# Substitutions in a nanobody against a DUF4180 domain-containing protein

The target is a DUF4180 domain-containing protein from Bacteroidota.

Target sequence: MQLIAHRIANKNIAELIISKEIFTTLEDATDLMGDVYYQGFDKLIVYQKNINPSFFDLKTKLAGEILQKFATYKLQLAIVGDFNFDSKSLTDFIYESNKGNLINFKSTLQLALN

Starting nanobody, numbered sequentially rather than by an antibody scheme: QVKLEESGGGSVQTGGSLRLTCAASGRTSSIKTMGWFRQAPGKEREFVSGIGTRGSSTGYADSVKGRFTISRDNAKNTVDLQMNSLKPEDTAIYYCAAGRGKIIIRNSEFWDYWGQGTQVTVSS

Structure prediction before any mutation:
Amino acid sequence: MQLIAHRIANKNIAELIISKEIFTTLEDATDLMGDVYYQGFDKLIVYQKNINPSFFDLKTKLAGEILQKFATYKLQLAIVGDFNFDSKSLTDFIYESNKGNLINFKSTLQLALN
Amino acid sequence: QVKLEESGGGSVQTGGSLRLTCAASGRTSSIKTMGWFRQAPGKEREFVSGIGTRGSSTGYADSVKGRFTISRDNAKNTVDLQMNSLKPEDTAIYYCAAGRGKIIIRNSEFWDYWGQGTQVTVSS
Repeated sequence: MQLIAHRIANKNIAELIISKEIFTTLEDATDLMGDVYYQGFDKLIVYQKNINPSFFDLKTKLAGEILQKFATYKLQLAIVGDFNFDSKSLTDFIYESNKGNLINFKSTLQLALN
Repeated sequence: QVKLEESGGGSVQTGGSLRLTCAASGRTSSIKTMGWFRQAPGKEREFVSGIGTRGSSTGYADSVKGRFTISRDNAKNTVDLQMNSLKPEDTAIYYCAAGRGKIIIRNSEFWDYWGQGTQVTVSS
């Protein structure tokens, strides 16, 4: 597990570089968030390709539980990927999430850094 | 305090191999990550490789992946960099680094302790 740090507009942003799957459980995600927070980052960028697919299945409630932890740490999350889903509930969730700053879904790293 | 001391640098021809060793001494219980950076003349210091506390977490710069192998001996408080298939572009001063954080961060400013460096020269 590696990070690339980006310093933009007084924010420390961590880009996660990993070959393994993340967000497999709430405990796994909480451990990652704790480590990122302890290293002084304000925002975590992860790639959709590394995320456990159950995160995107809203019936599992995994996304809701993980996002509550991001809110608790006051740690922003951006997911970089393609987000071509057939689920209306997931599409609406992505749209509403992108109105705020807690979790964002972006097509490129450059957009996620902003 | 923590002191890092590099050894194993030197001169080799293209295609050759070198093994760098970094020994940590002092209050080493705080060290979570160890790694290597390098700096060629006129260039910024760049990440080469890093390793976590248990040795199971490793990271490599794309330019060295598949040619370099990092390993760690927690009992000896050492980290090694085995450098194979060396190229003239690998010529640099190699610095050992250690961090108190668990995550390998590629940016040099996130590493807390540094060695004095060892020269590696790869000739054509």

All structures and binding outcomes described here are computed by models; none has been measured.

## G101V + I104T

Both substitutions fall in CDR3. In the starting design, G101 only just reaches the target's Q39, while I104 packs against Q2 and pairs backbone to backbone with L3. Benchmarked against the incumbent, the G101V + I104T variant is predicted to rank far lower for binding, and the starting design stands. The model finds no reliable placement for either new residue. Threonine is smaller and more polar than isoleucine, which may weaken the packing on Q2, but the pair does not show which substitution matters more.

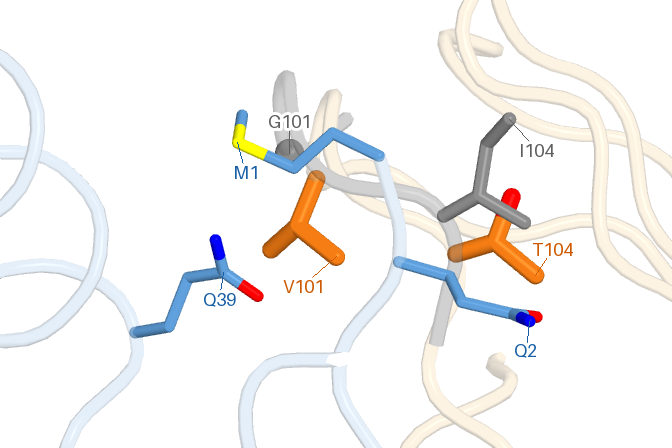
G101V and I104T near target residues M1, Q2 and Q39, with the old side chains gray, the new ones orange and the target's residues blue. Each close-up shows one of several predicted models, with close polar atoms joined by dashes; the text counts only contacts that most of the models share.

## T58F + F110A

T58, in CDR2, sits at the edge of the target's Q2. F110, in CDR3, lays its aromatic ring against A5 and F41. Predicted binding strength for the T58F + F110A variant seems far lower than for the incumbent, which is retained. Neither F58 nor A110 settles into a dependable modelled position. Alanine has no ring to offer F41, a likely contributor to the loss, although T58F may also play a part.

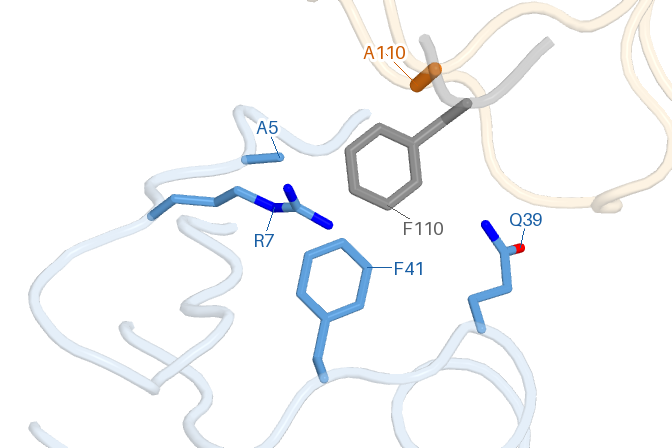
F110A, with target residues A5, R7, Q39 and F41.

## S57N + F110Y

In CDR2, the S57 side chain hydrogen-bonds to the backbone of the target's M1. In CDR3, F110 packs on A5 and F41. The predicted effect of S57N + F110Y on binding is favorable, and the variant becomes the incumbent with both substitutions. N57 keeps the hydrogen bond to the M1 backbone, and Y110 keeps its packing on A5 and F41. Tyrosine preserves the aromatic ring, which fits the retained contact, but nothing in the contacts accounts for the gain itself.

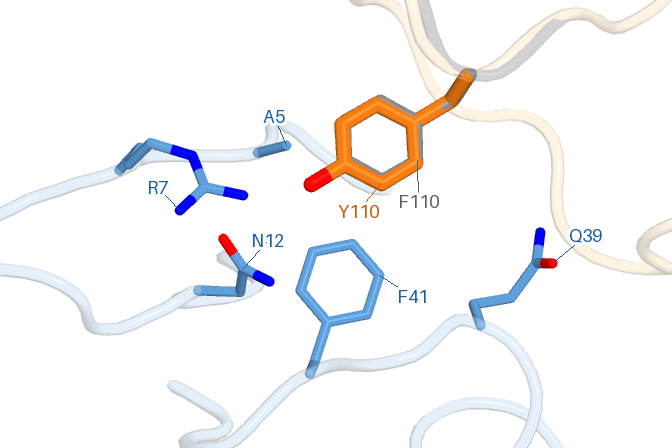
F110Y, with target residues A5, R7, N12, Q39 and F41.

## I103R + N107D

Two CDR3 positions change. I103 packs on the target's L3 and D35; N107 packs on A5, and its side chain hydrogen-bonds to that residue's backbone. The binder is altered by I103R + N107D, and its grip on the target is, by prediction, greatly loosened. The incumbent is kept. Neither R103 nor D107 has a trustworthy modelled position. Each substitution puts a charge where an uncharged side chain was packing, and that may be the difficulty, even though R103 would carry a charge opposite to that of D35.

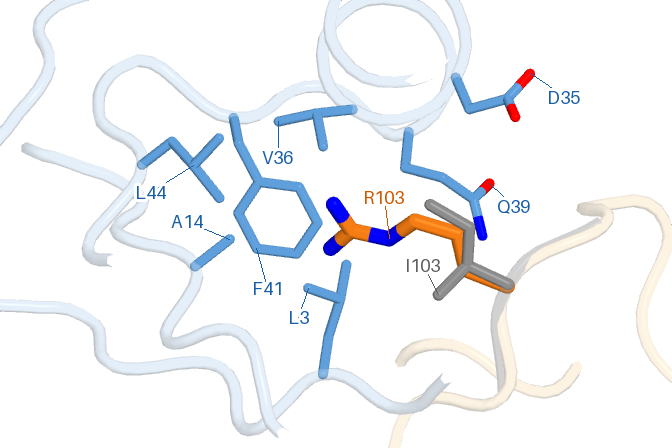
I103R, with the variant laid onto the earlier design's pose, near target residues L3, D35, Q39 and F41.

## G59H + I105V

G59, in CDR2, just grazes the target's Q2. I105, in CDR3, packs on L3, Q39 and F41. Were the binder to take on G59H + I105V, the expected result would be a large loss of binding, so neither substitution is adopted. Yet the model shows H59 packing on M1 and Q2, with hydrogen bonds to the Q2 side chain and the M1 backbone. V105 keeps L3 and F41 but gives up Q39. The backbones of K102 and I103 also gain hydrogen bonds to D35, and that of I103 another to Q39. This richer set of contacts does not explain the poor result.

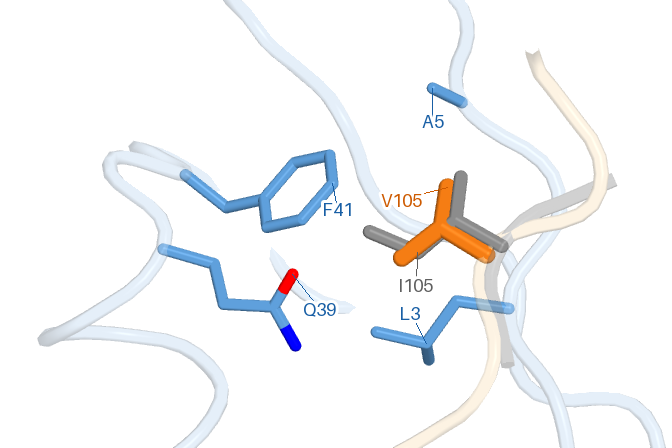
I105V, with target residues L3, A5, Q39 and F41.

## I105V + R106V

I105V returns with a different partner. I105 still packs on the target's L3, Q39 and F41. Its neighbor R106 packs on I4, hydrogen-bonds to Q2 through its side chain and pairs with L3 through its backbone. Benchmarked against the incumbent, the I105V + R106V variant is predicted to rank higher for binding, and both valines are carried forward. V105 again keeps L3 and F41 without Q39. V106 packs on Q2 and I4 and retains the backbone pairing, while T58 and Y60 gain backbone hydrogen bonds to M1 and Q2, and K102 packs on D35. A compact nonpolar side chain probably suits I4 better than charged arginine does.

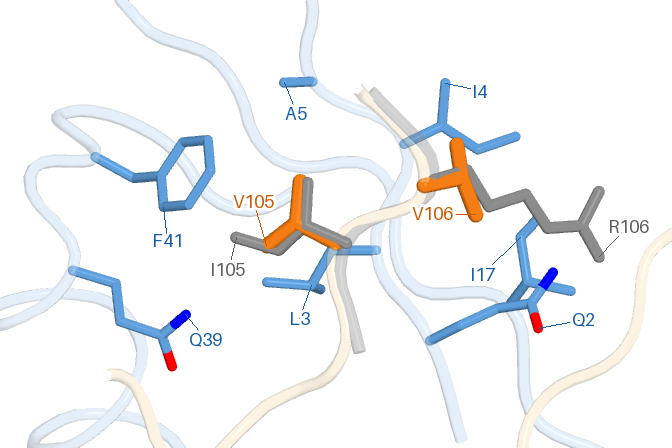
I105V and R106V, with target residues including Q2, L3, I4, Q39 and F41.

## T58D + I104P

T58 now pairs backbone to backbone with the target's M1, and I104 packs on Q2 while pairing with L3 in the same way. Predicted binding strength for the T58D + I104P variant seems higher than for the incumbent, and D58 and P104 join the design. Both new residues keep the contacts of those they replace. Around them, N57 and I103 begin to pack on M1, and the K102 backbone hydrogen-bonds to D35 instead of Q39; I103 no longer packs on Q39. These small rearrangements do not clearly explain the gain, nor do they divide it between the two substitutions.

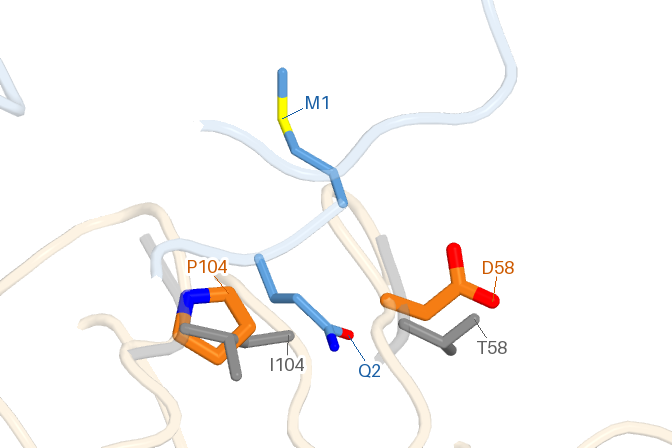
T58D and I104P, with target residues M1 and Q2.

## G101E + P104I

G101 lies at the margin of the target's D35 and Q39. P104 packs on Q2 and pairs with the L3 backbone; P104I restores the starting residue there. The predicted effect of G101E + P104I on binding is detrimental, and the incumbent keeps G101 and P104. E101 packs on Q39, and I104 reproduces the contacts of proline. K102 forms a salt bridge with D35 but loses its backbone hydrogen bond there. I103 gains packing on Q39 and loses both its packing on Q2 and its backbone hydrogen bond to D35. Placing negative glutamate near negative D35 may be unfavorable, though the change at 104 could also contribute.

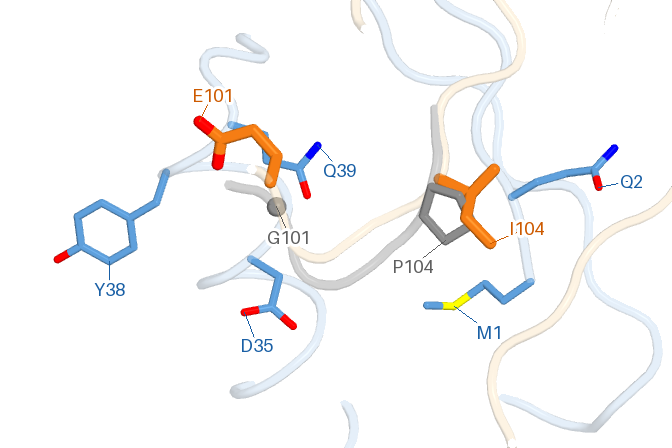
G101E and P104I, with target residues M1, Q2, D35, Y38 and Q39.

## V105I + N107H

V105 packs on the target's L3 and F41. N107 packs on A5, its side chain hydrogen-bonded to the backbone there. The binder is altered by V105I + N107H, and its grip on the target is predicted to be loosened; valine and asparagine remain. I105 recovers the contact with Q39, while H107 keeps the hydrogen bond and packs on I4 as well as A5. Nothing visible is lost, so the contacts leave the decline unexplained.

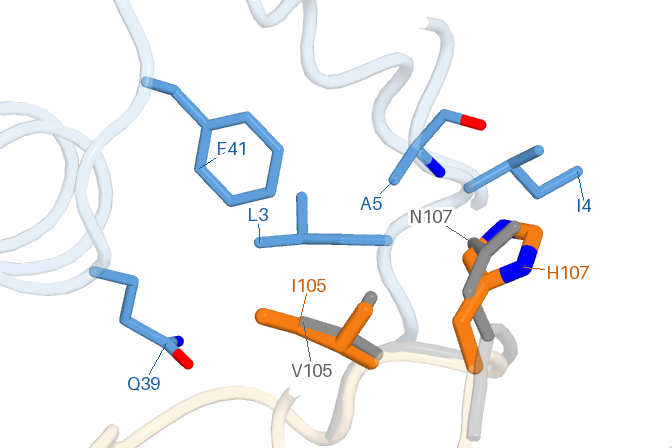
V105I and N107H, with target residues L3, I4, A5, Q39 and F41.

## G59S + V106L

G59 skirts the target's M1 and Q2, and V106 packs on Q2 and I4 with its backbone paired to L3. Were the binder to take on G59S + V106L, the expected result would be a loss of binding, and the incumbent is unchanged. S59 packs on Q2, and L106 repeats every contact of valine. Nearby, however, Y60 loses its backbone hydrogen bond to Q2, and P104 its packing on the same residue. The extra bulk of the new side chains may disturb these neighbors.

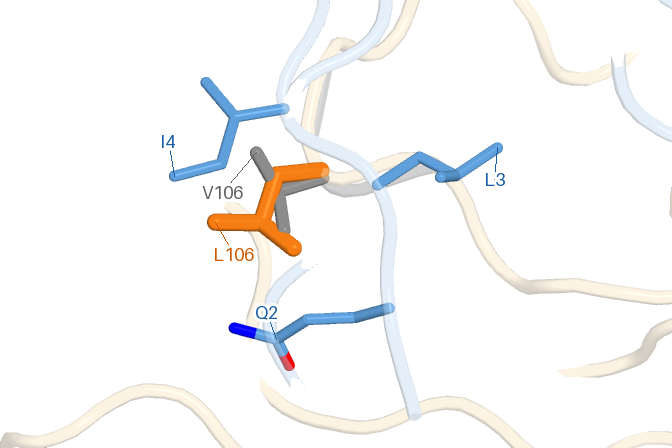
V106L, with target residues Q2, L3 and I4.

## N57L + I103L

N57 packs on the target's M1. I103 packs on M1, Q2, L3 and D35, and its backbone hydrogen-bonds to D35 and Q39. Benchmarked against the incumbent, the N57L + I103L variant is predicted to rank far lower for binding, and N57 and I103 are retained. The whole modelled pose shifts: L57 packs on M33, G34, Y37 and Y73, with a backbone hydrogen bond to Y38, while L103 packs on Y37 and D42. V105 loses F41. Nonpolar leucine at 57 may favor a different patch of the target, but I103L cannot be excluded as the cause.

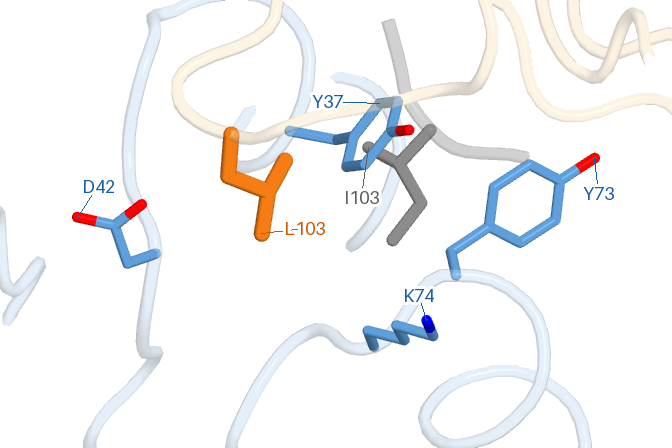
I103L, with the old binder laid onto the new pose, near target residues Y37, D42, Y73 and K74.

## R100I + I103H

R100 packs on the target's Y38, and I103 makes the broad set of contacts just described. Predicted binding strength for the R100I + I103H variant seems far lower than for the incumbent, which again stands. I100 still packs on Y38. H103 packs on M1, L3, L32 and D35, keeps both backbone hydrogen bonds and adds one from its side chain to D35, but leaves Q2. Elsewhere, R54 gains a salt bridge with D31, and N57 loses M1. Histidine is more polar than isoleucine and may suit the nonpolar side chain of L3 less well.

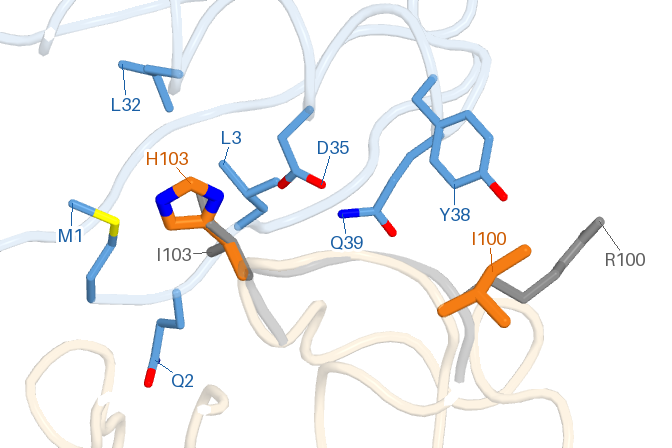
R100I and I103H, with target residues including M1, L3, L32, D35 and Y38.

## N57F + V105F

N57 packs on the target's M1, and V105 on L3 and F41. The predicted effect of N57F + V105F on binding is strongly detrimental, so both original residues stay. F57 still packs on M1, and F105 reaches L3, A5, Q39 and F41. The I103 backbone, though, loses its hydrogen bond to Q39. Phenylalanine is much larger than valine and may crowd this part of CDR3 despite its wider contacts.

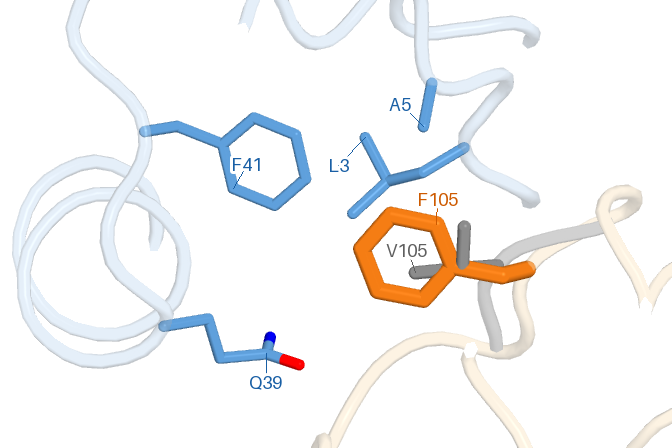
V105F, with target residues L3, A5, Q39 and F41.

## G101D + I103T

G101 borders the target's D35 and Q39, while I103 packs on M1, Q2, L3 and D35 and hydrogen-bonds through its backbone to D35 and Q39. The binder is altered by G101D + I103T, and its grip on the target is, by prediction, greatly loosened. The incumbent remains in place. The modelled positions of D101 and T103 are too uncertain to interpret. Aspartate would bring negative charge near D35, and threonine offers less nonpolar surface than isoleucine; either could contribute.

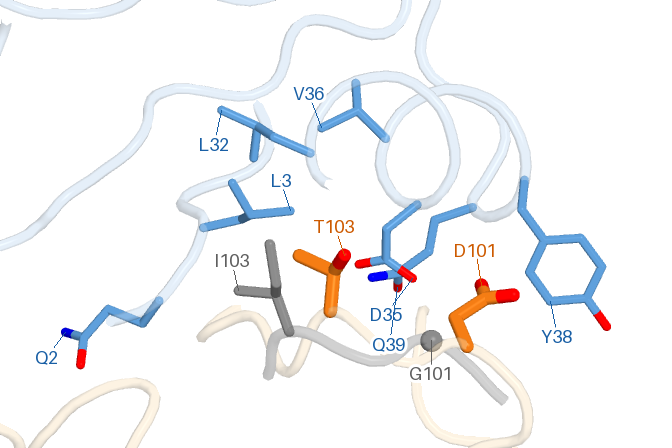
G101D and I103T, with the variant laid onto the earlier design's pose, near target residues Q2, L3, D35 and Q39.

## N107F + Y110V

N107 packs on the target's A5 and hydrogen-bonds to its backbone; Y110 packs on A5 and F41. Were the binder to take on N107F + Y110V, the expected result would be a large loss of binding, and neither substitution is kept. F107 packs on A5 and R7 without the hydrogen bond, and V110 holds no stable contact with the target. Losing the aromatic ring at 110 probably matters, alongside the lost polar contact at 107.

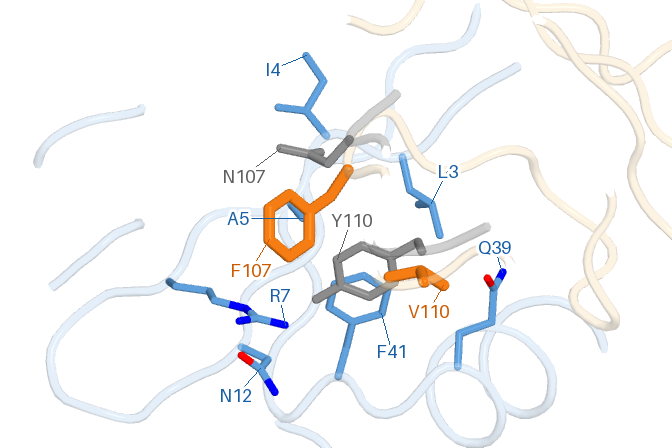
N107F and Y110V, with target residues including A5, R7, N12 and F41.

## V106T + Y110R

V106 packs on the target's Q2 and I4 and pairs with the L3 backbone; Y110 packs on A5 and F41. Benchmarked against the incumbent, the V106T + Y110R variant is predicted to rank lower for binding, leaving V106 and Y110 in place. T106 keeps Q2 and the backbone pairing but loses I4. R110 still packs on A5 and F41, and its side chain adds hydrogen bonds to N12 and to the backbone of Q39. Threonine's polarity is a poorer match for I4, which may outweigh those additions.

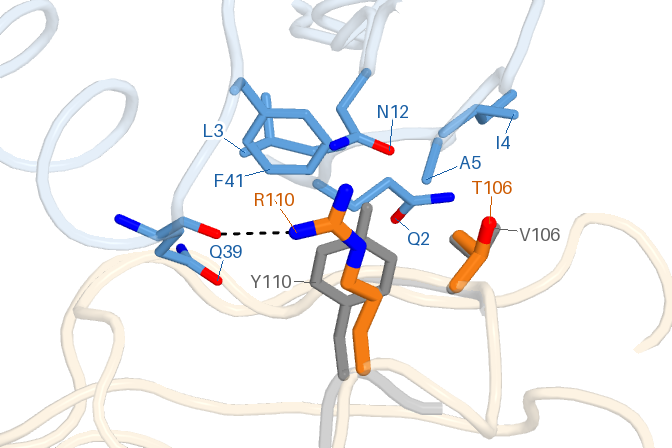
V106T and Y110R, with target residues including Q2, I4, N12, Q39 and F41.

## N57L + G59Y

N57 packs on the target's M1, and G59 passes close to M1 and Q2. Predicted binding strength for the N57L + G59Y variant seems far lower than for the incumbent, which is retained. L57 packs on K20 instead of M1, while Y59 packs on Q2 and hydrogen-bonds to it. In exchange, D58 and Y60 lose their backbone hydrogen bonds to M1 and Q2, and P104 loses its packing on Q2. Bulky tyrosine in place of glycine may push these neighbors away.

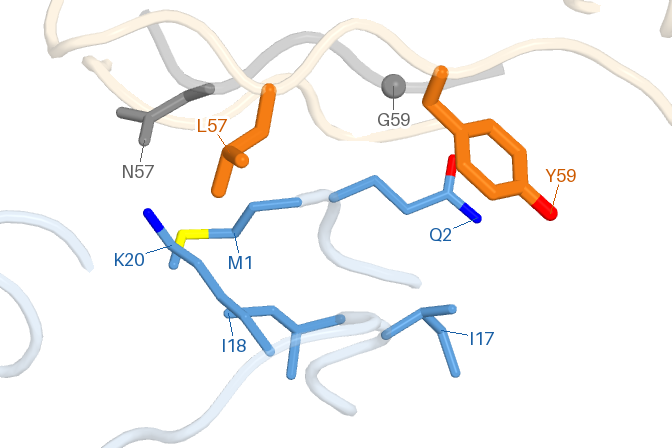
N57L and G59Y, with target residues M1, Q2, I17, I18 and K20.

## G101N + N107W

G101 lies beside the target's D35 and Q39; N107 packs on A5 and hydrogen-bonds to its backbone. The predicted effect of G101N + N107W on binding is strongly detrimental, and the incumbent is unchanged. Neither N101 nor W107 has a modelled position firm enough to read. Tryptophan is far bulkier than asparagine and may not fit beside A5.

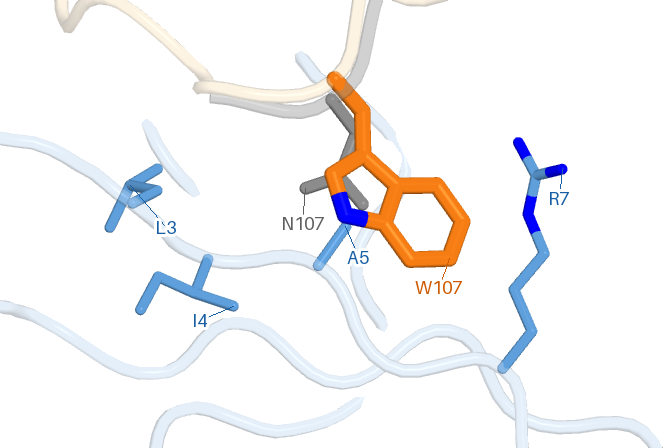
N107W, with target residues L3, I4, A5 and R7.

## The final design

The best design overall is the T58D + I104P variant, which also carries S57N, F110Y, I105V and R106V. It is predicted to bind far better than the starting nanobody.

Final sequence: QVKLEESGGGSVQTGGSLRLTCAASGRTSSIKTMGWFRQAPGKEREFVSGIGTRGSNDGYADSVKGRFTISRDNAKNTVDLQMNSLKPEDTAIYYCAAGRGKIPVVNSEYWDYWGQGTQVTVSS

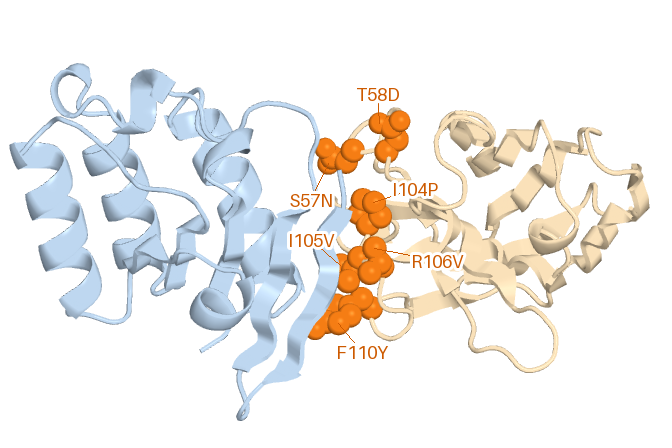
The whole final complex, with the target pale blue, the binder pale orange and the side chains that differ from the start shown as orange spheres.

## What this target wants from a binder

The predictions favor a CDR3 that runs along the target's strand from Q2 to A5 and also reaches D35, Q39 and F41. Because substitutions were tried in pairs, each preference below is provisional.

Isoleucine is favored at 103, where arginine, leucine, histidine and threonine all accompany large predicted losses. Valine is favored at 105 and 106: compact, nonpolar side chains against L3, F41 and I4. Larger or more polar replacements fare worse there, even when they add contacts. Position 104 accepts isoleucine or proline, with proline in the best design and threonine in a poor one. Position 107 favors asparagine, which combines a small side chain with a hydrogen bond to the A5 backbone. Position 110 calls for an aromatic ring against A5 and F41; alanine, valine and arginine all appear in weaker variants.

Glycine is best left alone at 101 and 59, since every side chain tried at either position accompanies a loss. In CDR2, asparagine at 57 is favored over leucine or phenylalanine, and aspartate at 58 keeps the backbone pairing with M1. Above all, the predictions caution against judging a substitution by its number of contacts: several variants gain contacts yet are expected to bind less well.